# Editing a nanobody against a Verticillium barrel protein

The target is a stress responsive A/B barrel domain-containing protein from Verticillium: MTINRITLFKIAKDEDRATLLGFYKTMQQTALKDGKPYILGVKAGVAAPNPRDQGYTVAVQSTFASTEDMAFYDNECAGHAKLKAFVKTVHEGAMMVYFENALE

The starting binder is a nanobody, numbered sequentially along its chain: QVQLQESGGGLVQAGGSLRLSCAVSGSNFRILALGWYRQAPGKQREFVASIYADGSTRYRDSVKGRFTISRDNAKNTVYLQMNSLKPEDTAVYYCNADTYDRGSEPLIGDYWGQGTQVTVSS

Modelled complex:
């Protein structure tokens, strides 16, 4: 079963949100595990403002084949390491949850 | 493991200057970024400045033009030169390192120092 991951960021400036989206735009193609792409999907965008958004301004959906691949993403992936080094300079809060699809 | 030790904090009058230092020690790590963060009482820790492996820098808008981050690779030390200090710059300042090294455990590291107090009186 695939692992679905949701990540939300509180990022105030338009230019910083665009830079973060730039990292995600190429992540699926350029993030390699043993020389091969391993991330099954990446979707990201600027959150549409609404009363329930709690200040989050960027949303990311990513999918992995296993928790082992997601652990690689968090602990070993060079591309994700660069993204993390940038995003921590611009966000005022972040959250992450992951799950297997319970509906299939 | 990377270890970070800040120094150079203290009490200074508004308009004054301080230079913070952060000694970086450890083995077999590739540094992606070195940075400074600060936290005032009752507030969240906030970004101040970063210097990346390619030499590029980023600054919080409120310190741009007043603070300069620099790195001395021979001494494994990162500096924050703080000029034109204001009372709102009062905080504990933390050094941070983002690391990546395929030959190490952990491969992706996020290391923090103990902090150094900066107090700017009016």
């Amino acid at each position: 079963m695939t692992i679905n991951r949701i990540t939300l960021f509180k990022i105030a400036k338009d230019e910083d949100r665009a830079t973060l989206l730039g990292f995600y735009k190429t992540m699926q193609q350029t993030a390699l595990k043993d020389g091969k792409p391993y991330i099954l999907g990446v979707k990201a965008g600027v959150a549409a403002p609404n009363p329930r958004d709690q200040g989050y301004t960027v949303a990311v959906q990513s999918t992995f084949a296993s928790t082992e691949d997601m652990a690689f993403y968090d602990n070993e992936c060079a591309g994700h390491a660069k993204l993390k080094a940038f995003v921590k300079t611009v966000h005022e809060g972040a959250m992450m949850v992951y799950f297997e699809n319970a509906l299939e | 493991q990377v270890q970070l030790q800040e120094s150079g904090g203290g009490l200074v009058q508004a308009g004054g200057s301080l230079r913070l230092s952060c000694a970086v020690s450890g083995s077999n790590f590739r540094i992606l970024a070195l940075g400074w963060y600060r936290q005032a009482p009752g507030k969240q820790r906030e970004f101040v400045a970063s210097i990346y492996a390619d030499g590029s820098t980023r600054y919080r808008d409120s310190v741009k033009g007043r603070f300069t981050i620099s790195r001395d690779n021979a001494k494994n030390t990162v500096y924050l030169q703080m000029n034109s200090l204001k009372p709102e710059d009062t905080a504990v300042y933390y050094c941070n390192a983002d690391t990546y090294d395929r030959g190490s455990e952990p491969l992706i590291g996020d290391y923090w120092g103990q902090g150094t107090q900066v107090t700017v009186s009016s």

The site is a largely helical stretch of the target from F72 to V90, plus K13 and D16. The binder's CDR3 lies against target N75 to A81 and K88, while CDR2 meets A85, F86, T89 and D16. Every structure and binding outcome here is computed, with nothing measured.

## CDR2 and the target helix

Binder Y52 rests on target A85 and hydrogen-bonds to its backbone. Would Y52->F be a step backward?

Prediction: No, a step forward, and this becomes the current lead. F52 loses the hydrogen bond but touches both A85 and F86. A plain aromatic ring probably suits this nonpolar patch.

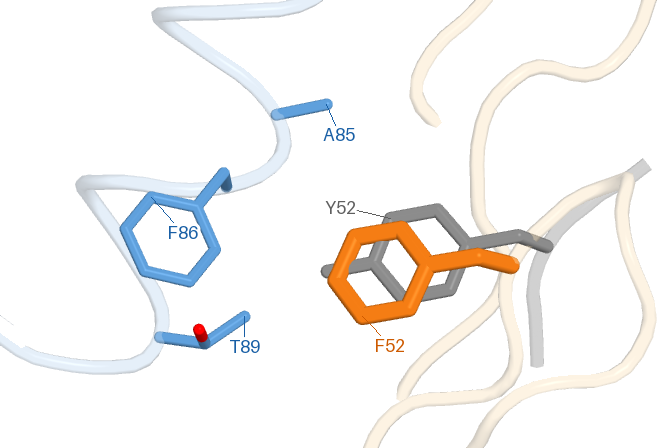
Y52->F beside target A85, F86 and T89, with the old side chain gray, the new one orange and target residues blue. Each close-up shows one of several predicted models, with close polar atoms joined by dashes; the text goes by what most predictions agree on, which may be fewer bonds.

Binder R58 forms a salt bridge with target D16, leans on F86 and hydrogen-bonds to T89. How does R58->E change predicted affinity?

Prediction: It probably lowers it sharply. No reliable binding arrangement emerges, plausibly because a negative charge now faces D16. R58 stays.

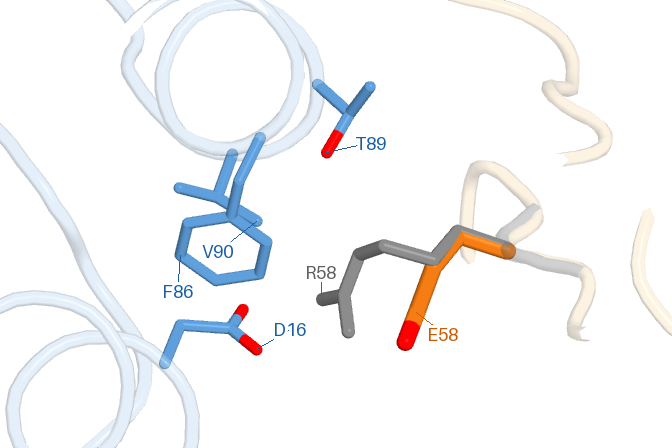
R58->E near target D16, F86, T89 and V90.

## CDR3 and position 58

Binder P106 grazes target N75, and L107 lies against E76. True or false: P106->N with L107->G would boost predicted affinity.

Prediction: True, affinity goes up, and both edits join the current lead. N106 still only grazes N75, but G107 makes a backbone-to-backbone hydrogen bond with it, while binder I108 loses contact with K84. A more flexible loop may fit better, though neither edit can be credited alone.

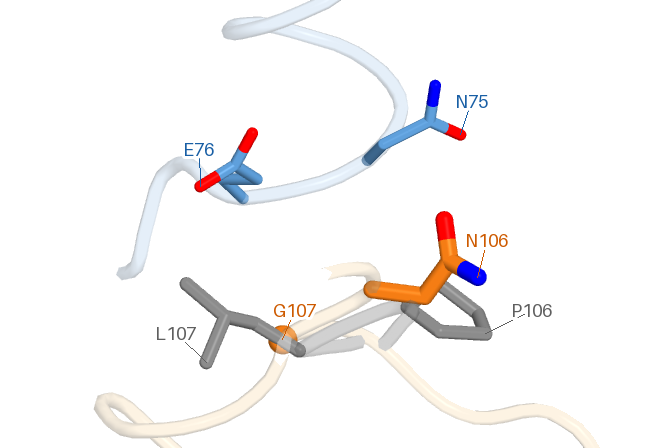
P106->N and L107->G beside target N75 and E76.

Binder R58 still pairs with target D16. I108 touches N75, E76 and A81 and shares a backbone hydrogen bond with N75. Tighter or looser predicted binding after R58->D with I108->F?

Prediction: Much looser, with no dependable placement, so both are dropped. Another acid facing D16 could be enough, leaving the effect of the bulkier F108 unknown.

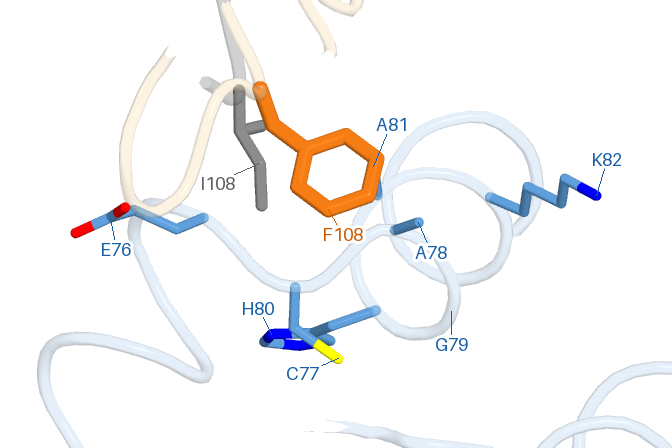
I108->F near target E76, C77, A78 and A81.

Binder Y100 hydrogen-bonds to the backbone of target E76 and covers E76, A78 and A81, while R58 holds D16, F86 and T89. Tell me if R58->K with Y100->W compromises predicted binding.

Prediction: It doesn't; it strengthens it, and both are kept. K58 preserves the salt bridge and touches F86 and V90. W100 preserves the hydrogen bond and covers both alanines. Binder L32 gains target K82, F52 leaves A85, and K64 moves away from the like-charged K13. Keeping the charge and the ring may allow a better overall fit.

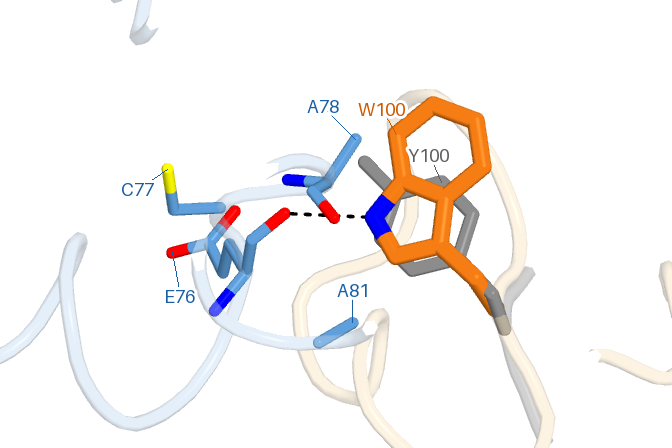
Y100->W beside target E76, C77, A78 and A81.

Binder A53 has no lasting target contact, E105 brushes target N75 and E76, and G107 bonds to the N75 backbone. Would A53->S, E105->P and G107->R together be a step backward?

Prediction: Yes, binding worsens, and the current lead stands. R107 keeps the backbone bond and adds a salt bridge to E76, P105 brushes E76, and S53 stays out of contact. However, W100 loses A81 and K64 approaches K13 again, which may offset the new bridge.

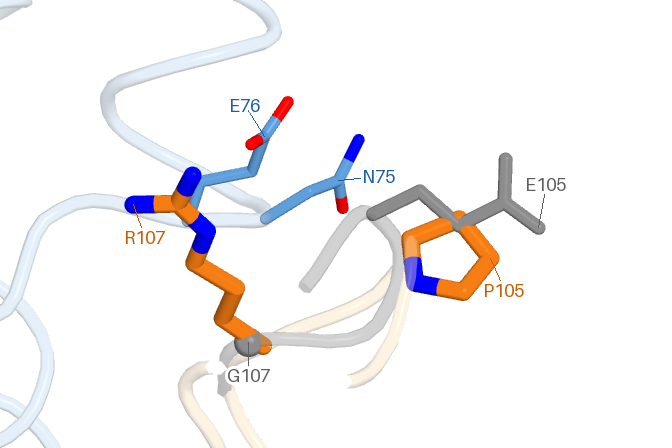
E105->P and G107->R beside target N75 and E76.

Binder K58 pairs with target D16, and W100 bonds to E76 while covering A78 and A81. How does K58->Y with W100->V change predicted affinity?

Prediction: It probably lowers it greatly, and the complex becomes uncertain. Tyrosine lacks the positive charge, and valine lacks both the ring and a side-chain hydrogen-bond donor. Either loss could be responsible, and neither edit is kept.

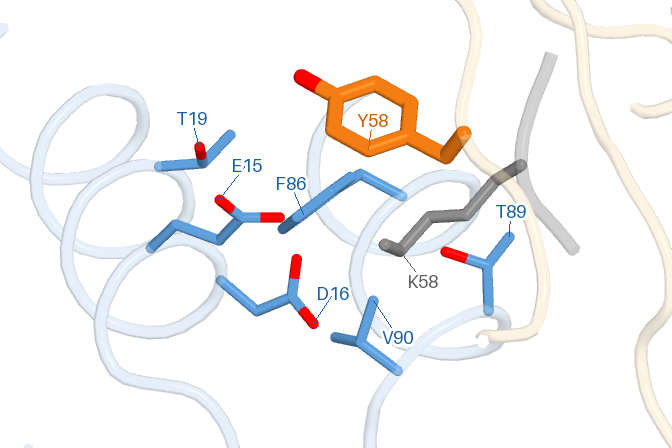
K58->Y near target D16, F86, T89 and V90.

## The CDR3 turn at target E76

Binder D101 has no steady partner, E105 brushes target N75 and E76, and G107 bonds to N75. True or false: D101->Y, E105->P and G107->R together would boost predicted affinity.

Prediction: True, affinity goes up, and all three enter the current lead. P105 and N106 now rest on E76, and N106 gains a backbone hydrogen bond to it. R107 only skims N75 and E76, and Y101 has no steady contact. K58 loses F86, W100 loses A81, and K64 nears K13.

Two of these edits fared worse alongside A53->S, so the difference lies with positions 53 and 101. Y101 may help indirectly, through loop shape or by removing a negative charge.

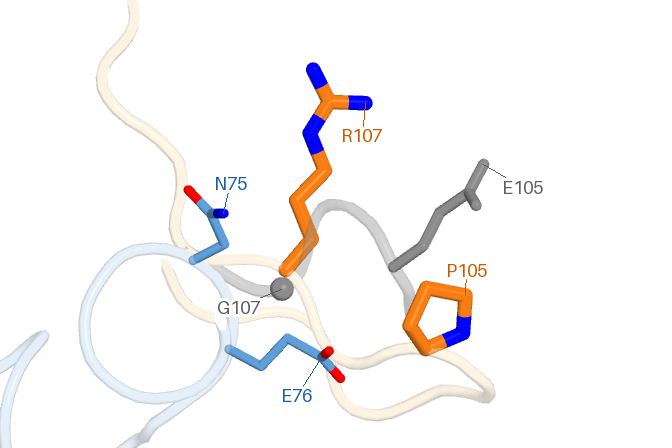
E105->P and G107->R with target N75 and E76.

Binder N106 now touches target E76 and has that backbone hydrogen bond. Tighter or looser predicted binding after N106->P?

Prediction: Looser, so N106 stays. P106 only grazes N75 and E76, and P105 loses its hold on E76. Proline lacks a backbone NH and restricts the turn, which likely explains the losses.

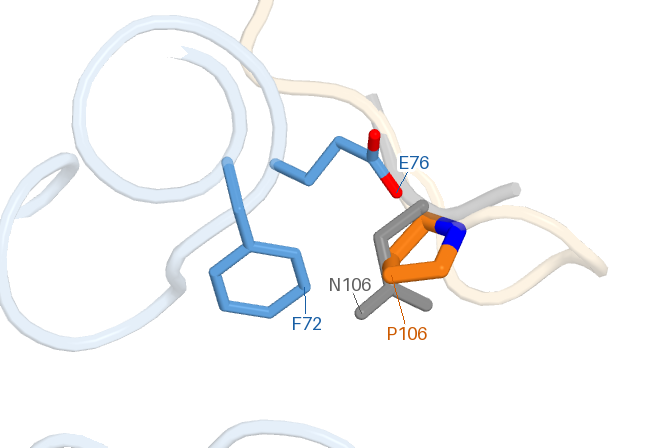
N106->P near target F72 and E76.

## Across the three loops

Binder R30 sits near the like-charged target K82, while K58 pairs with D16 and touches V90. Tell me if R30->S with K58->R compromises predicted binding.

Prediction: Yes, binding is badly compromised, and both are dropped. The binder shifts, with S30 out of contact and R58 reaching F86 and T89 but missing D16. L32 loses K82 and P105 loses E76. The shift apparently costs more than is gained by easing repulsion at K82 and K13.

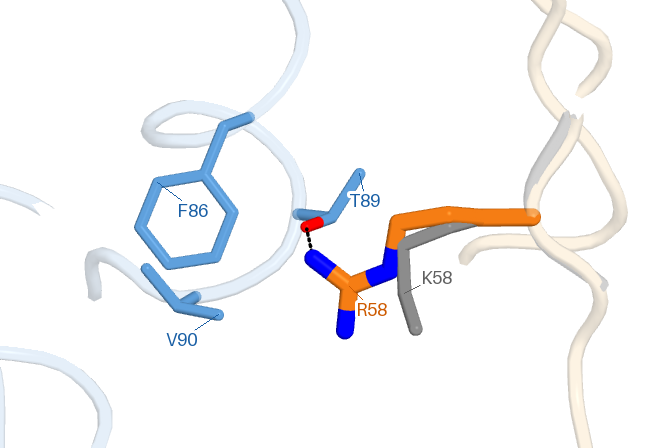
K58->R beside target F86, T89 and V90.

Binder S50 just reaches target T89, and W100 bonds to E76 and covers A78. Would S50->H with W100->V be a step backward?

Prediction: Yes, a large one, with no trustworthy pose, so the current lead holds. Both designs containing V100 fare badly, suggesting that the ring matters, though histidine could also crowd T89.

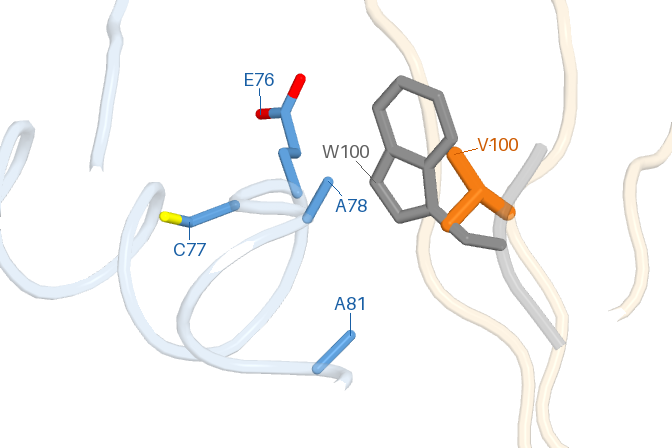
W100->V near target E76, C77, A78 and A81.

Binder I108 touches target N75, E76 and A81, and D110 forms a salt bridge with K88. How does I108->N with D110->E change predicted affinity?

Prediction: It probably lowers it, so neither is kept. E110 retains the bridge. N108 keeps the backbone bond to N75 and adds a hydrogen bond to the D74 backbone, but loses E76. The polar gain may not repay the lost hydrophobic packing, or the longer E110 may fit less well.

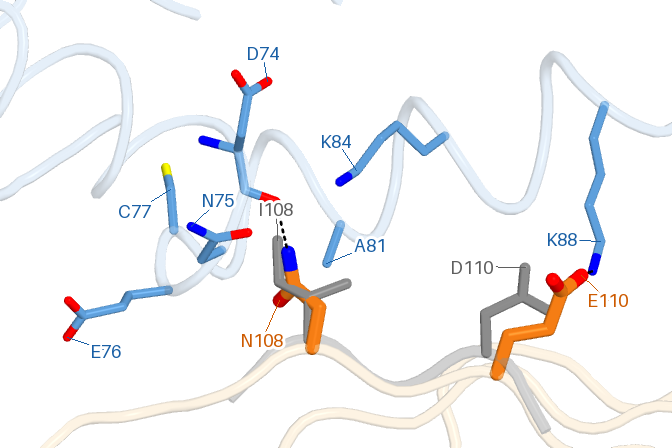
I108->N and D110->E near target D74, N75, E76, A81 and K88.

Binder N96 hydrogen-bonds to target K88, and I108 sits against N75, E76 and A81. True or false: N96->D with I108->W would boost predicted affinity.

Prediction: False; affinity falls steeply, no clear complex forms, and both are discarded. Tryptophan may be too large here. Aspartate might also crowd negative charge around K88, which already pairs with binder D98 and D110.

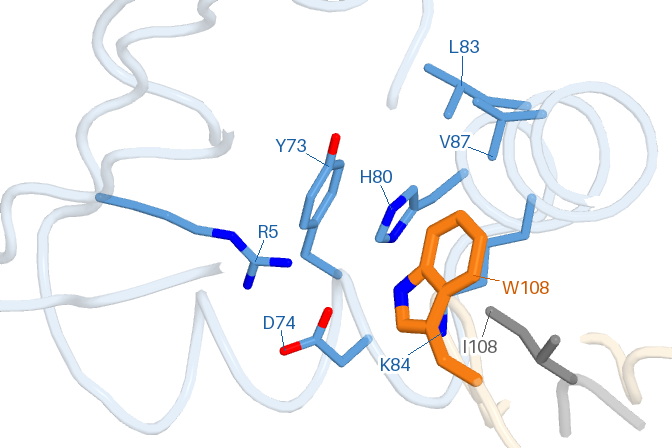
I108->W near target Y73, D74, H80 and K84.

Binder A33 lightly touches target A85, K58 pairs with D16, and I108 holds N75, E76 and A81. Tighter or looser predicted binding after A33->V, K58->R and I108->T?

Prediction: Far looser, with no settled pose, and the current lead remains. Valine could crowd A85 and threonine offers less nonpolar surface, but the effects cannot be separated.

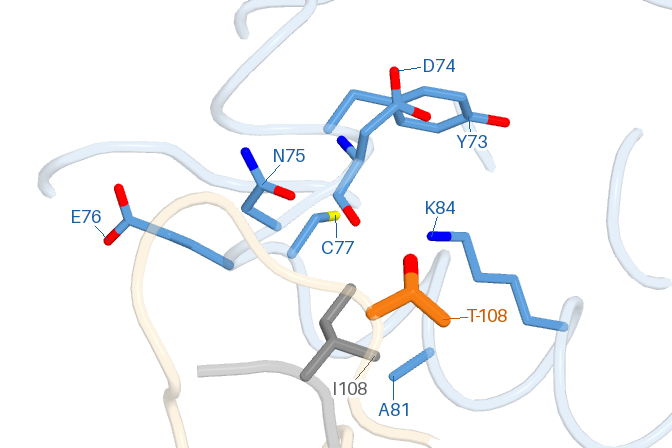
I108->T near target N75, E76, A81 and K84.

## Nonpolar contacts along the helix

Binder L32 rests on target A81 and K82, while R107 skims N75 and E76. Tell me if L32->G with R107->S compromises predicted binding.

Prediction: Yes, severely, leaving the binder's position uncertain, so both are rejected. L32->G is the likelier cause, since it removes a packed side chain, whereas R107 makes little contact.

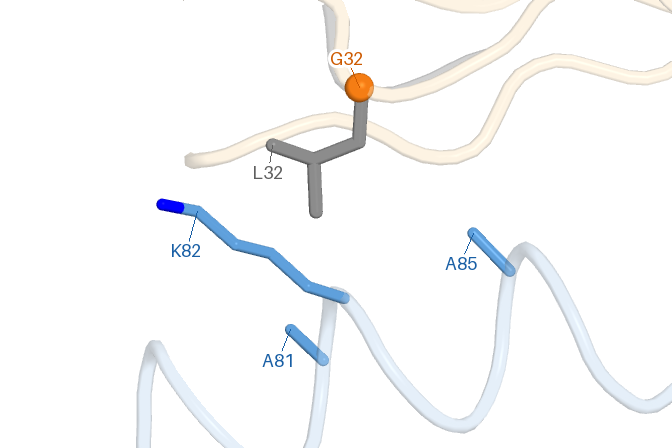
L32->G near target A81, K82 and A85.

Binder F52 now lies against target F86 and T89, and N106 bonds to E76. Would F52->Y with N106->P be a step backward?

Prediction: Yes, binding worsens greatly, with no reliable pose, and neither is kept. Both restore starting residues. N106->P alone does less damage, so the added hydroxyl at 52 probably contributes.

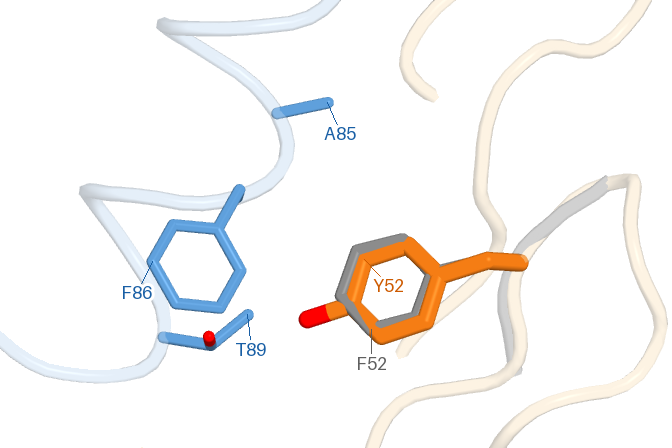
F52->Y near target A85, F86 and T89.

Binder F52 covers target F86 and T89, while K58 reaches D16 and V90. How does F52->T with K58->T change predicted affinity?

Prediction: It probably lowers it a great deal, and no convincing complex emerges. Short threonines are unlikely to replace either the ring's packing or the salt bridge, and both are dropped.

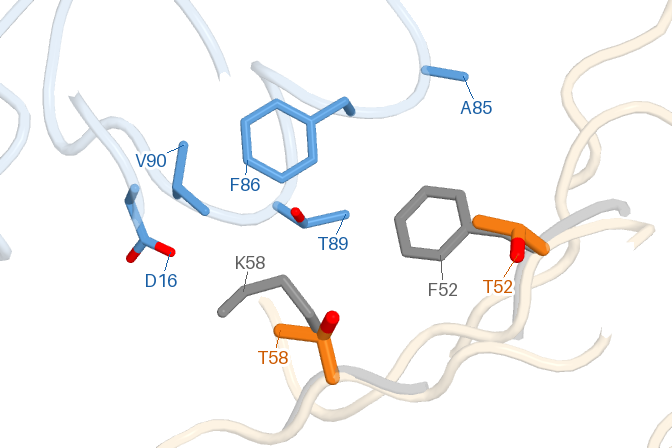
F52->T and K58->T near target D16, F86, T89 and V90.

Binder K58 holds target D16 and V90, and W100 holds E76 and A78. True or false: K58->R with W100->Y would boost predicted affinity.

Prediction: False; affinity stays about level, and the current lead is retained. R58 pairs with D16 and contacts F86 and T89. Y100 keeps the hydrogen bond and touches E76 and A78, while L32 loses K82. These similar residues seem able to do the same jobs, which makes R30->S the likelier cause of the earlier shift.

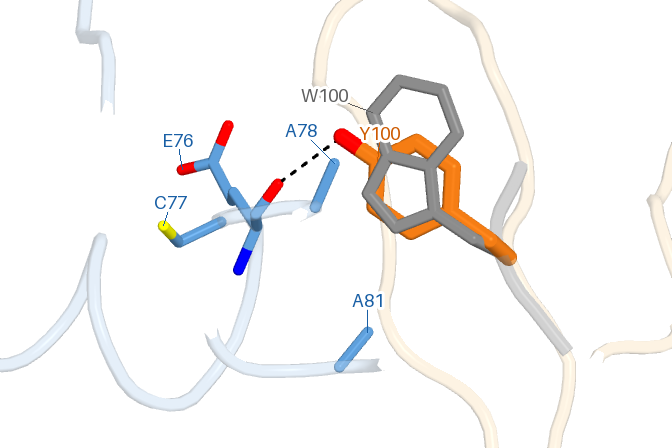
W100->Y beside target E76, C77, A78 and A81.

## The whole interface

The best design carries Y52->F, R58->K, Y100->W, D101->Y, E105->P, P106->N and L107->R. It is predicted to bind far better than the start, with a confidently modelled interface: QVQLQESGGGLVQAGGSLRLSCAVSGSNFRILALGWYRQAPGKQREFVASIFADGSTKYRDSVKGRFTISRDNAKNTVYLQMNSLKPEDTAVYYCNADTWYRGSPNRIGDYWGQGTQVTVSS

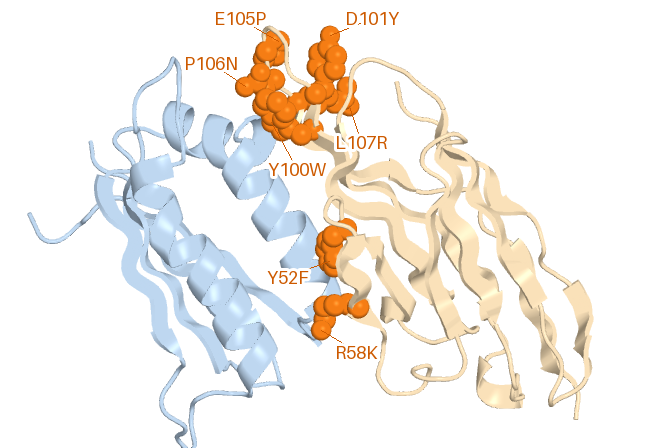
The final complex, with the target pale blue, the binder pale orange and changed side chains as orange spheres.

The predictions favor lysine or arginine at binder position 58, facing target D16, and phenylalanine at 52, against F86 and T89. At 100 they favor tryptophan or tyrosine, which can cover A78 and hydrogen-bond to the E76 backbone. Asparagine at 106 suits the turn against E76.

With less certainty, because their edits came in combinations, they favor keeping R30 and the medium-sized hydrophobic L32 and I108 beside target A81. Binder N96, D98 and D110 supply polar and acidic partners for target K88 in both the starting and final designs.

The predictions argue against an acid at 58 and proline at 106, and more tentatively against small residues at 32, 52 or 100 and bulky or polar ones at 108.